The target is RraB from the Rhizobium/Agrobacterium group, a protein that inhibits ribonuclease E, an enzyme central to bacterial RNA decay. The sequence used here may be a single domain of it.

Target sequence: MDDTFPDDEHGDVLRQMKEQGDDLSAPRDVDFSVVFPDEASAQSFIEIMKTHFDKIRYSKIETLEQPTWDVTATRFMIPSYREITQMEQLLGNAAAEFGGENDGWGCFSVIK

The binder is a nanobody, numbered sequentially along its chain rather than by an antibody scheme.

Starting nanobody: QVQLQESGGGLVQAGGSLRLSCAASERFARAKVSGWFRQAPGREREFLAQIRRVSGSRYYAESVKDRTTISRDNAKNTVYLEMNNLNADDTGIYFCAATSLRYAENAEDFLYWGQGTQVTVSS

Structure prediction before any mutation:
């Protein structure tokens, strides 16, 4: 087991990326997802967060219960544990004000 | 300790239905995606269904989508798989899996796995 990363959900993702050959020192586009119960909440969240990211987009997701709105914010960055956890916390804290919640993060691998 | 634990397997008659449960321990209950896979002897693990924790968005393998339902009870930290109209080809070990990756498409994307529960379909 690679102990370089903490034993939590973000550390587990980074550990798996490294085990699959990802060069974690290379910057890349990192997508962060936040979901909201209504469009107005998603739009309000985007307005306060848009200066922190290179781009933000959203789409409506139909579900059996109620539709939700997925906001995906993209930033070109090195996916270090510290930077990922800080960004997830920033997004989560801002989202909570509008009834939203983090829904994961991800990026394409950078091999070599 | 046990990350994910499947239950509800066993012997089922052809034409019948199964309902499997997957209980997540506290830490793993917050995973962003939960899914179900199965594996017949000598075959590769086959994706069946997945559900996103927060949005509730669901995705099914085309081969089973007409008779399969994945659902989640967040209060109980439990994910369910229901499959109807079973036949002998549905015999195998059914695995619950979870991940916090945003883009979960293959078994390799799932970080956490249960031990599996045997389902045997008799004629």
């Amino acid at each position: 087991m690679d102990d370089t990363f903490p034993d939590d959900e973000h550390g587990d993702v980074l550990r798996q990326m490294k085990e699959q050959g990802d060069d974690l020192s290379a910057p890349r586009d990192v997508d962060f997802s936040v979901v909201f119960p209504d469009e107005a909440s998603a739009q309000s969240f985007i307005e306060i967060m848009k200066t922190h990211f290179d781009k933000i987009r959203y789409s409506k997701i139909e579900t059996l219960e109620q539709p939700t709105w997925d906001v995906t914010a993209t930033r070109f960055m090195i996916p270090s544990y510290r930077e990922i956890t800080q960004m997830e916390q920033l997004l989560g804290n801002a989202a909570a004000e509008f009834g939203g919640e983090n829904d994961g993060w991800g990026c394409f691998s950078v091999i070599k | 300790q046990v990350q994910l634990q499947e239950s509800g397997g066993g012997l089922v008659q052809a034409g019948g239905s199964l309902r499997l449960s997957c209980a997540a321990s506290e830490r793993f209950a917050r995973a962003k995606v939960s899914g179900w896979f199965r594996q017949a002897p000598g075959r590769e693990r086959e994706f069946l269904a997945q559900i996103r924790r927060v949005s509730g968005s669901r995705y099914y393998a085309e081969s089973v989508k007409d008779r399969t339902t994945i659902s989640r009870d967040n209060a109980k930290n439990t994910v369910y798989l229901e499959m109807n109209n079973l036949n002998a080809d549905d015999t195998g070990i059914y695995f619950c899996a979870a991940t916090s990756l945003r883009y979960a498409e293959n078994a390799e994307d799932f970080l956490y796995w249960g031990q599996g529960t045997q389902v045997t379909v008799s004629s």

Every structure and every verdict below is a prediction model's reading of the interface, not a laboratory measurement.

The site on RraB is markedly acidic. One side is a helix carrying Glu9, Asp12, Val13 and Gln16, with Asp7 and Asp8 in the loop before it. Beside it lie strands contributing Asp31, Ser33, Val35, Asp70 and the stretch from Glu101 to Gly106, and a loop holds Thr63, Leu64 and Glu65. In the starting model the nanobody meets this surface with arginines: Arg27 (CDR1) pairs with Asp7 and Asp12, while in CDR2 Arg52 pairs with Asp103, Arg53 with Glu101 and Arg58 with Glu65. CDR3 lays Leu101 and Leu111 against the helix and Arg102 against the strands.

### S55Y in CDR2

The mutation S55Y is strongly disfavored by the calculation. In the parent, Ser55 sits in the middle of CDR2 and only grazes the target's Val35, Thr63, Thr68 and Asp103. With tyrosine the model settles on no reliable placement, so no new contacts can be read. The likely problem is bulk, since a large ring replaces a very small side chain. The parent is unchanged.

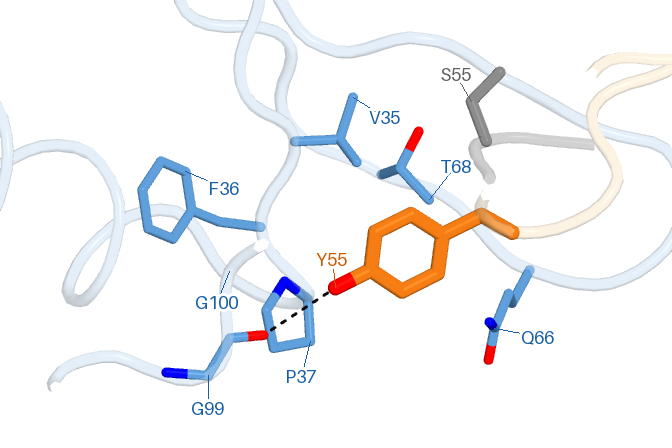
S55Y, with the old side chain in gray, the new one in orange and target residues including Val35, Thr68 and Gly99 in blue. Each close-up shows one of several predicted models, with close polar atoms joined by dashes; the text goes by what most predictions agree on, which may be fewer bonds.

### S55E in CDR2

At the same position, S55E is also strongly disfavored, and again the model finds no dependable pose. Glutamate is smaller than tyrosine but brings a negative charge to a place where the target's Asp103 is close by. Repulsion between like charges is a plausible reason. Serine stays at position 55.

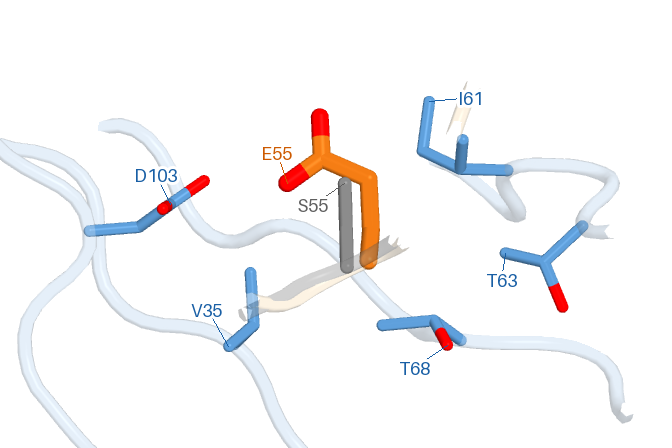
S55E, drawn with the target's Val35, Ile61, Thr63, Thr68 and Asp103.

### L111F in CDR3

The calculation strongly disfavors L111F. Leu111 lies late in CDR3 and packs on Asp12, Val13 and Gln16 of the target helix. Phenylalanine keeps the greasy character but is larger and flat, and the predicted interface loses its definition. Hydrophobicity alone therefore seems insufficient here, and the shape of the side chain probably matters too. The parent keeps its leucine.

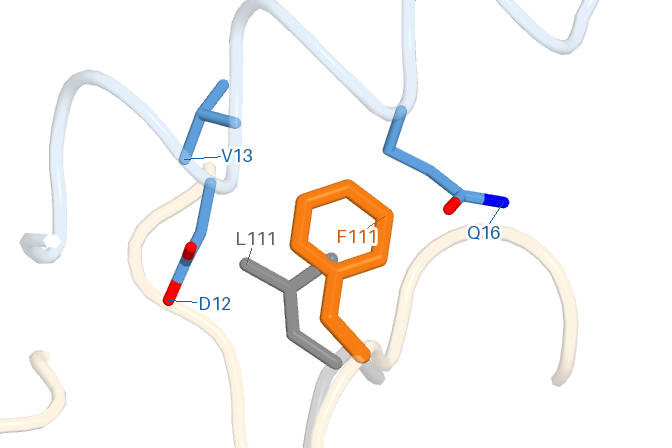
L111F, drawn with the target's Asp12, Val13 and Gln16.

### L101V in CDR3

L101V is favored by the calculation and is carried forward into a new parent. Residue 101 packs on the target's Val13 both before and after, so a shorter hydrophobic side chain still serves this spot. Elsewhere, Arg58 no longer packs on Leu64, and the backbone pairing between Arg102 and the target's Trp105 disappears. The listed contacts thus do not explain the gain.

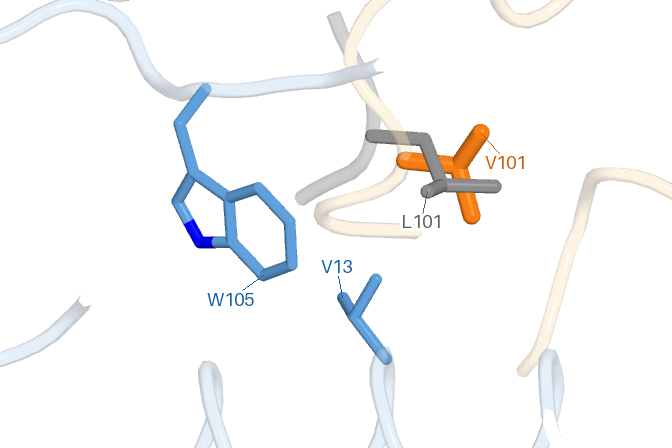
L101V, drawn with the target's Val13 and Trp105.

### S55R in CDR2

In the Val101 parent, S55R is strongly disfavored. Ser55 still only brushes Val35, Thr68 and Asp103, and arginine leaves the model without a trustworthy pose. A positive charge might be expected to suit an acidic site, yet it does not help here. Size is the simplest reading, as arginine is far longer than serine. The parent stands.

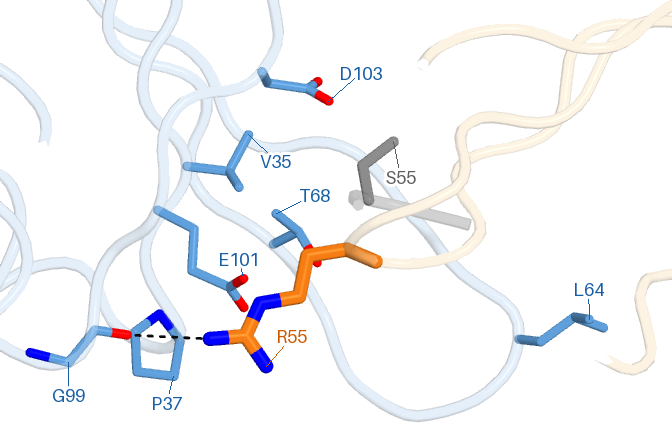
S55R, drawn with target residues including Val35, Leu64, Thr68, Glu101 and Asp103.

### R52K + S100N in CDR2 and CDR3

Together, R52K and S100N are strongly disfavored. In the parent, the Arg52 side chain forms a salt bridge with Asp103 and hydrogen bonds to that residue's backbone, while Ser100 hydrogen bonds to Glu9. Neither replacement is placed with confidence. Lysine keeps the charge but has fewer groups for hydrogen bonding, which may weaken the grip on Asp103. The pair cannot be separated, so neither mutation can be blamed alone, and both are dropped.

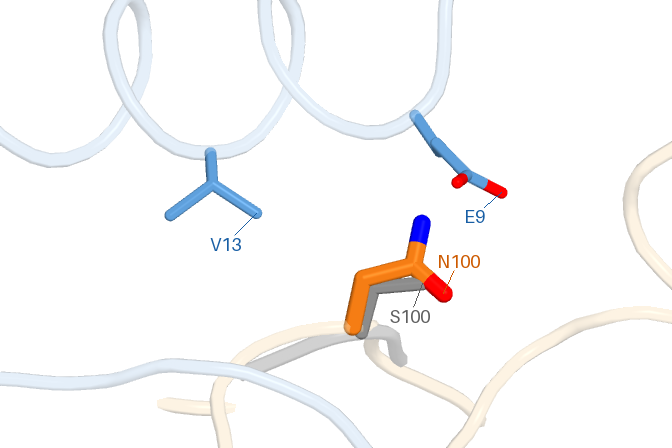
S100N, drawn with the target's Glu9 and Val13.

### S57A + R102K in CDR2 and CDR3

The calculation neither favors nor disfavors S57A with R102K, and the parent is retained. Position 57 grazes Ile61 and Thr63 whether it is serine or alanine. Arg102 hydrogen bonds to Ser33, pairs with Asp70 and packs on Gly104, Trp105 and Gly106. Lys102 keeps the Ser33 bond, packs on Asp31, Ser33 and Trp105, and pairs backbone to backbone with Trp105, but gives up the Asp70 salt bridge. These new contacts may offset that loss.

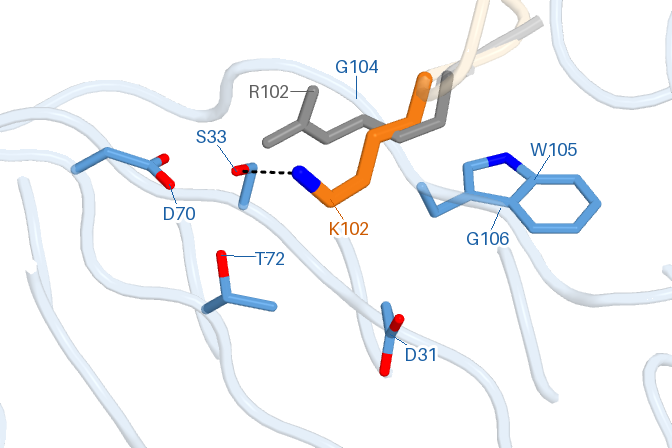
R102K, drawn with target residues including Ser33, Asp70 and Trp105.

### G56E + Y112F in CDR2 and CDR3

This double variant, G56E with Y112F, is strongly disfavored. Gly56 has no steady contact with the target in the parent, whereas Tyr112 packs on Asp12 and hydrogen bonds to it. Neither new residue is confidently placed. Phenylalanine lacks tyrosine's hydroxyl, so a lost polar contact with Asp12 may contribute, though the added glutamate could be equally responsible. The parent keeps Gly56 and Tyr112.

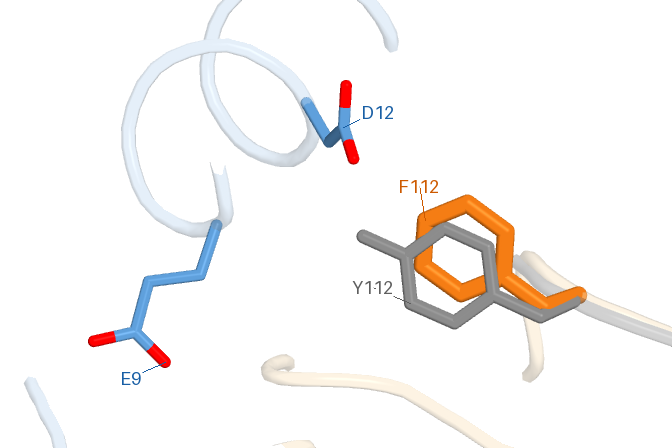
Y112F, laid onto the earlier design's pose, with the target's Glu9 and Asp12.

### G56E + V101L in CDR2 and CDR3

G56E, now combined with V101L, is disfavored, though less severely than the previous pair. Glu56 finds no steady partner on the target, and residue 101 packs on Val13 as either valine or leucine. Arg102 regains its backbone pairing with Trp105 but loses its hydrogen bond to Ser33. The result agrees with the earlier preference for Val101, but an extra negative charge near an acidic surface may also count against the variant. Neither mutation is kept.

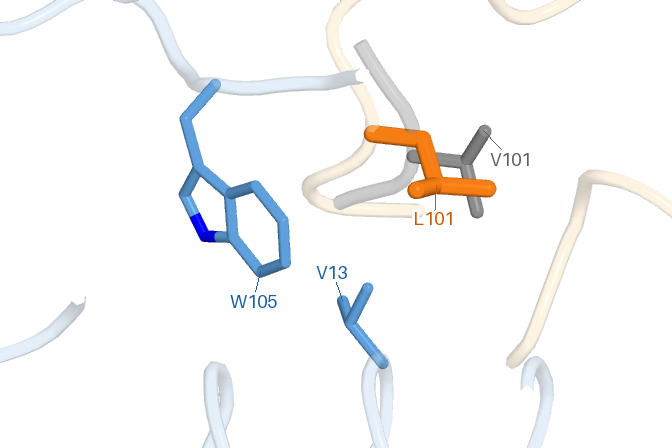
V101L, drawn with the target's Val13 and Trp105.

### R52Y + S57Y in CDR2

R52Y and S57Y are jointly and strongly disfavored. Tyr57 gains real packing on Ile61 and Thr63, where serine only skims them. Tyr52, however, merely touches Asp103, and the salt bridge and hydrogen bond made by Arg52 are gone. Losing a positive charge opposite an aspartate probably costs more than the new packing returns, although the two effects are not tested apart. The parent persists.

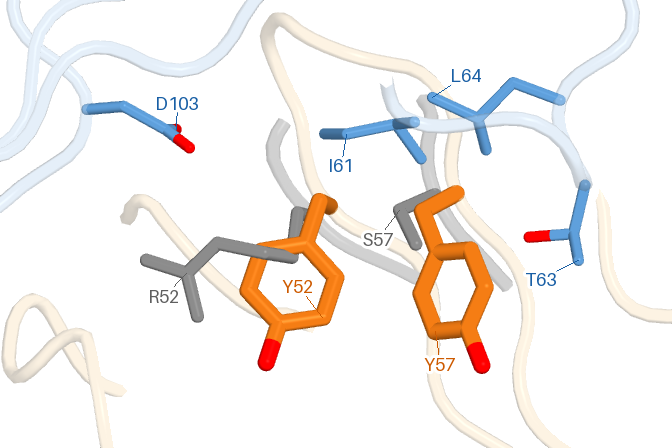
S57Y and R52Y, drawn with the target's Ile61, Thr63, Leu64 and Asp103.

### R53H in CDR2

Tested alone, R53H is strongly disfavored by the calculation. Arg53 forms a salt bridge with Glu101, whereas His53 holds no steady contact with the target. The hydrogen bond from Ser100 to Glu9 vanishes as well. Histidine is shorter and often uncharged near neutral pH, so it is a weaker partner for glutamate. Arginine remains.

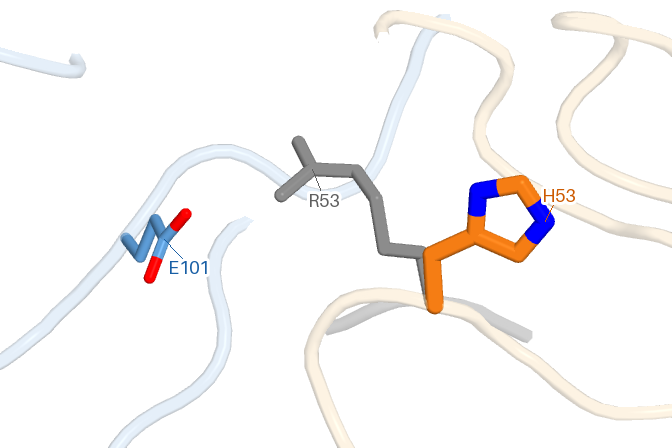
R53H, drawn with the target's Glu101.

### R102Y + E108I in CDR3

R102Y with E108I is favored, and both mutations enter the new parent. Tyr102 gives up the salt bridge with Asp70 but keeps the hydrogen bond to Ser33 and packs on Ser33, Asp103, Gly104 and Trp105. Glu108 only skims Gln16 and Gln20; Ile108 packs on Gln20, and its backbone hydrogen bonds to Gln16. Val54 also comes to pack on Asp103. An aromatic ring beside Trp105 and one less negative charge near the acidic helix are both plausible benefits, but the credit cannot be divided.

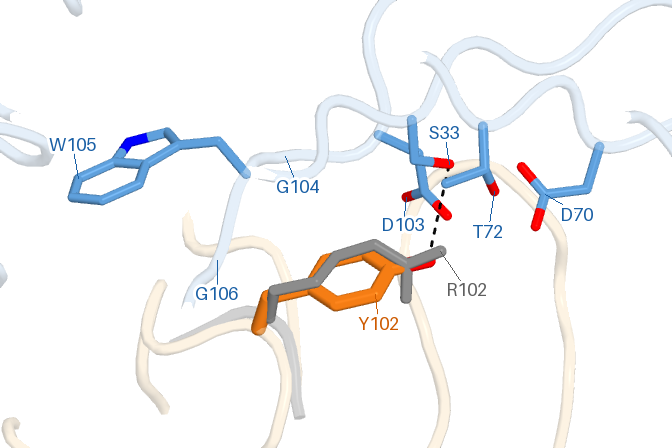
R102Y, drawn with target residues including Ser33, Asp70, Asp103 and Trp105.

### G56L in CDR2

G56L is favored by the calculation and joins the parent. Where Gly56 barely reaches Thr63, Leu56 packs on both Thr63 and Glu65. The neighboring backbone also engages more: Val54 hydrogen bonds to Asp103, and Ser55 to Thr68 and Asp103. Ile108 loses its packing on Gln20. The gain probably reflects a hydrophobic side chain covering surface that glycine leaves open.

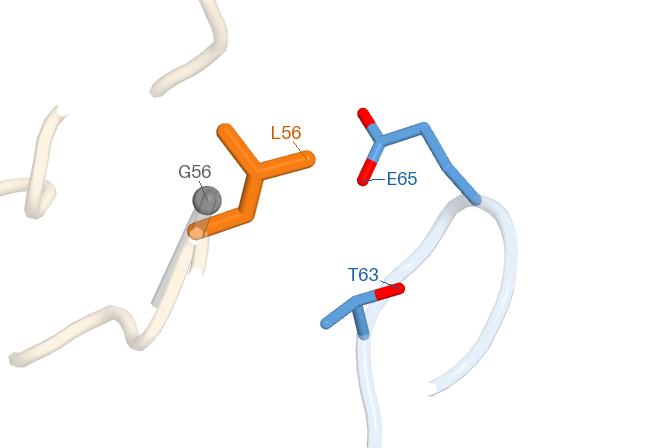
G56L, drawn with the target's Thr63 and Glu65.

### Y102I in CDR3

For Y102I the calculation shows no real preference, so the parent keeps its tyrosine. Tyr102 packs on Ser33, Gly104, Trp105 and Gly106; Ile102 packs on Gly104 and Trp105 and adds a backbone pairing with Trp105. Arg52 gains a hydrogen bond to Ser33 and a salt bridge with Asp70, and Tyr103 packs on Asp31. Against this, Lys32 loses its salt bridge with Glu9, and Ser55 loses a hydrogen bond to Asp103. Gains and losses appear to balance.

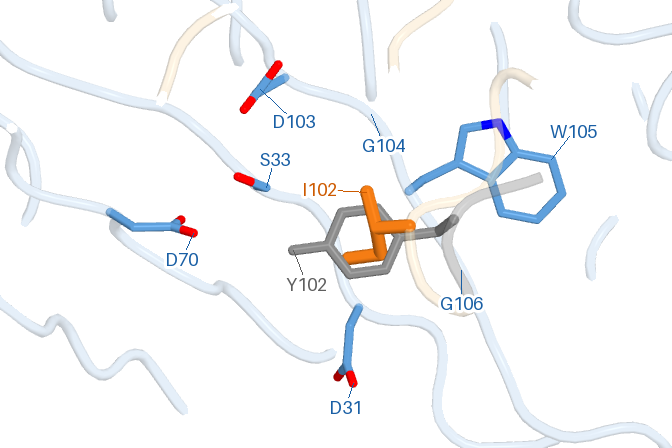
Y102I, drawn with target residues including Ser33, Asp70, Asp103 and Trp105.

### V54P in CDR2

V54P is strongly disfavored. Val54 packs on Val35, Glu101 and Asp103, and its backbone hydrogen bonds to Asp103. With proline, no pose is reliable. Proline stiffens the chain and lacks a backbone N–H, which may not suit a segment that uses its own backbone for binding. Valine is retained.

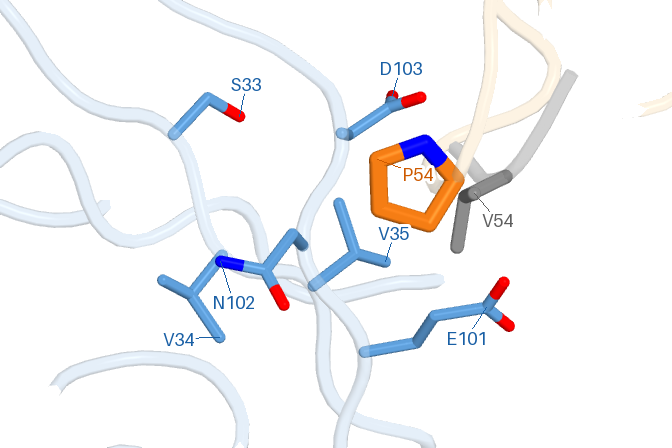
V54P, laid onto the earlier design's pose, with target residues including Val35, Glu101 and Asp103.

### L111V in CDR3

Shortening the side chain with L111V is strongly disfavored. Leu111 packs on Asp12 and Gln16, and Val111 on Asp12 and Val13. Lys32 trades its salt bridge with Glu9 for a hydrogen bond to the backbone of Asn102, while Arg52 gains a hydrogen bond to Ser33 and a salt bridge with Asp70. On paper these contacts look adequate, so they do not account for the size of the drop. Leu111 stays.

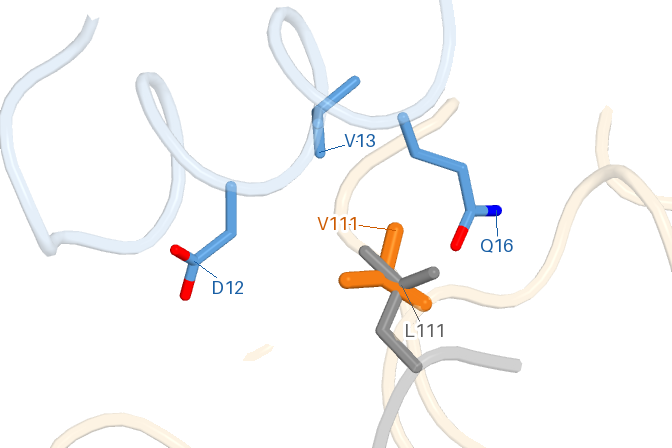
L111V, drawn with the target's Asp12, Val13 and Gln16.

### R58Y in CDR2

R58Y is disfavored by the calculation. Arg58 packs on Leu64 and forms a salt bridge with Glu65. Tyr58 packs on Thr63 and Leu64 but cannot replace the charge pairing, and the backbone hydrogen bonds of Val54 and Ser55 to Asp103 and Thr68 are lost too. The missing positive charge is the likeliest cause. The parent keeps Arg58.

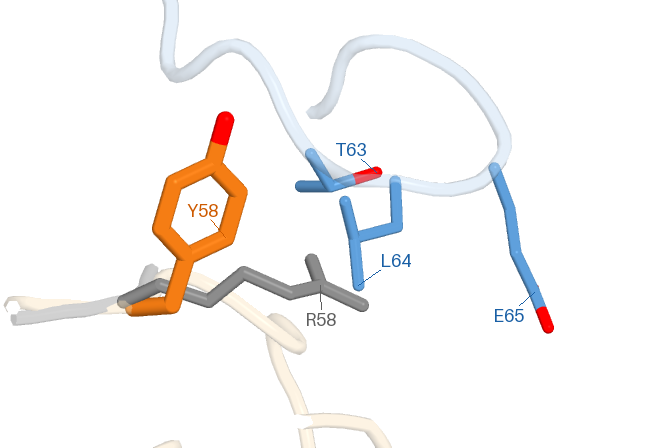
R58Y, drawn with the target's Thr63, Leu64 and Glu65.

### The final design and what the site wants

The best design is therefore the parent carrying L101V, R102Y, E108I and G56L, and the calculation strongly favors it over the starting nanobody.

Final nanobody: QVQLQESGGGLVQAGGSLRLSCAASERFARAKVSGWFRQAPGREREFLAQIRRVSLSRYYAESVKDRTTISRDNAKNTVYLEMNNLNADDTGIYFCAATSVYYAENAIDFLYWGQGTQVTVSS

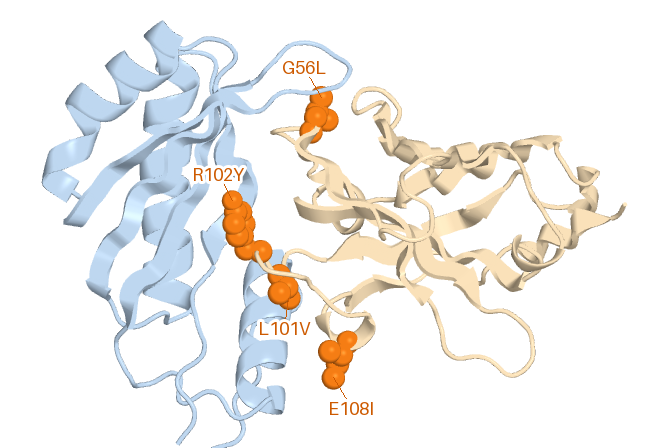
The whole final complex, with the target in pale blue, the binder in pale orange and the side chains that differ from the start as orange spheres.

For this target, the predictions favor a binder that answers acidic residues with arginine in CDR2. Arg53 opposite Glu101 and Arg58 opposite Glu65 are each supported by a single mutation. Arg52 opposite Asp103 looks equally important, but it is only ever changed alongside another residue. Between these arginines, position 55 wants to stay small: tyrosine, glutamate and arginine all fail there. Position 54 suits valine and not proline, and position 56 gains from leucine, while glutamate there appears only in losing pairs.

In CDR3, the helix favors hydrophobic side chains of particular size. Leucine at 111 is preferred to both the larger phenylalanine and the smaller valine, and valine at 101 is preferred to leucine. Position 102 is more tolerant: arginine and lysine score alike, as do tyrosine and isoleucine in the later parent. Tyr102 and Ile108 are favored as a pair, so their separate worth is unknown. Ser100 and Tyr112, which reach Glu9 and Asp12, are best kept, though the evidence comes only from double variants. What to avoid is bulk at position 55, rigidity at 54, the loss of arginine charge and, more tentatively, added negative charge facing this acidic surface.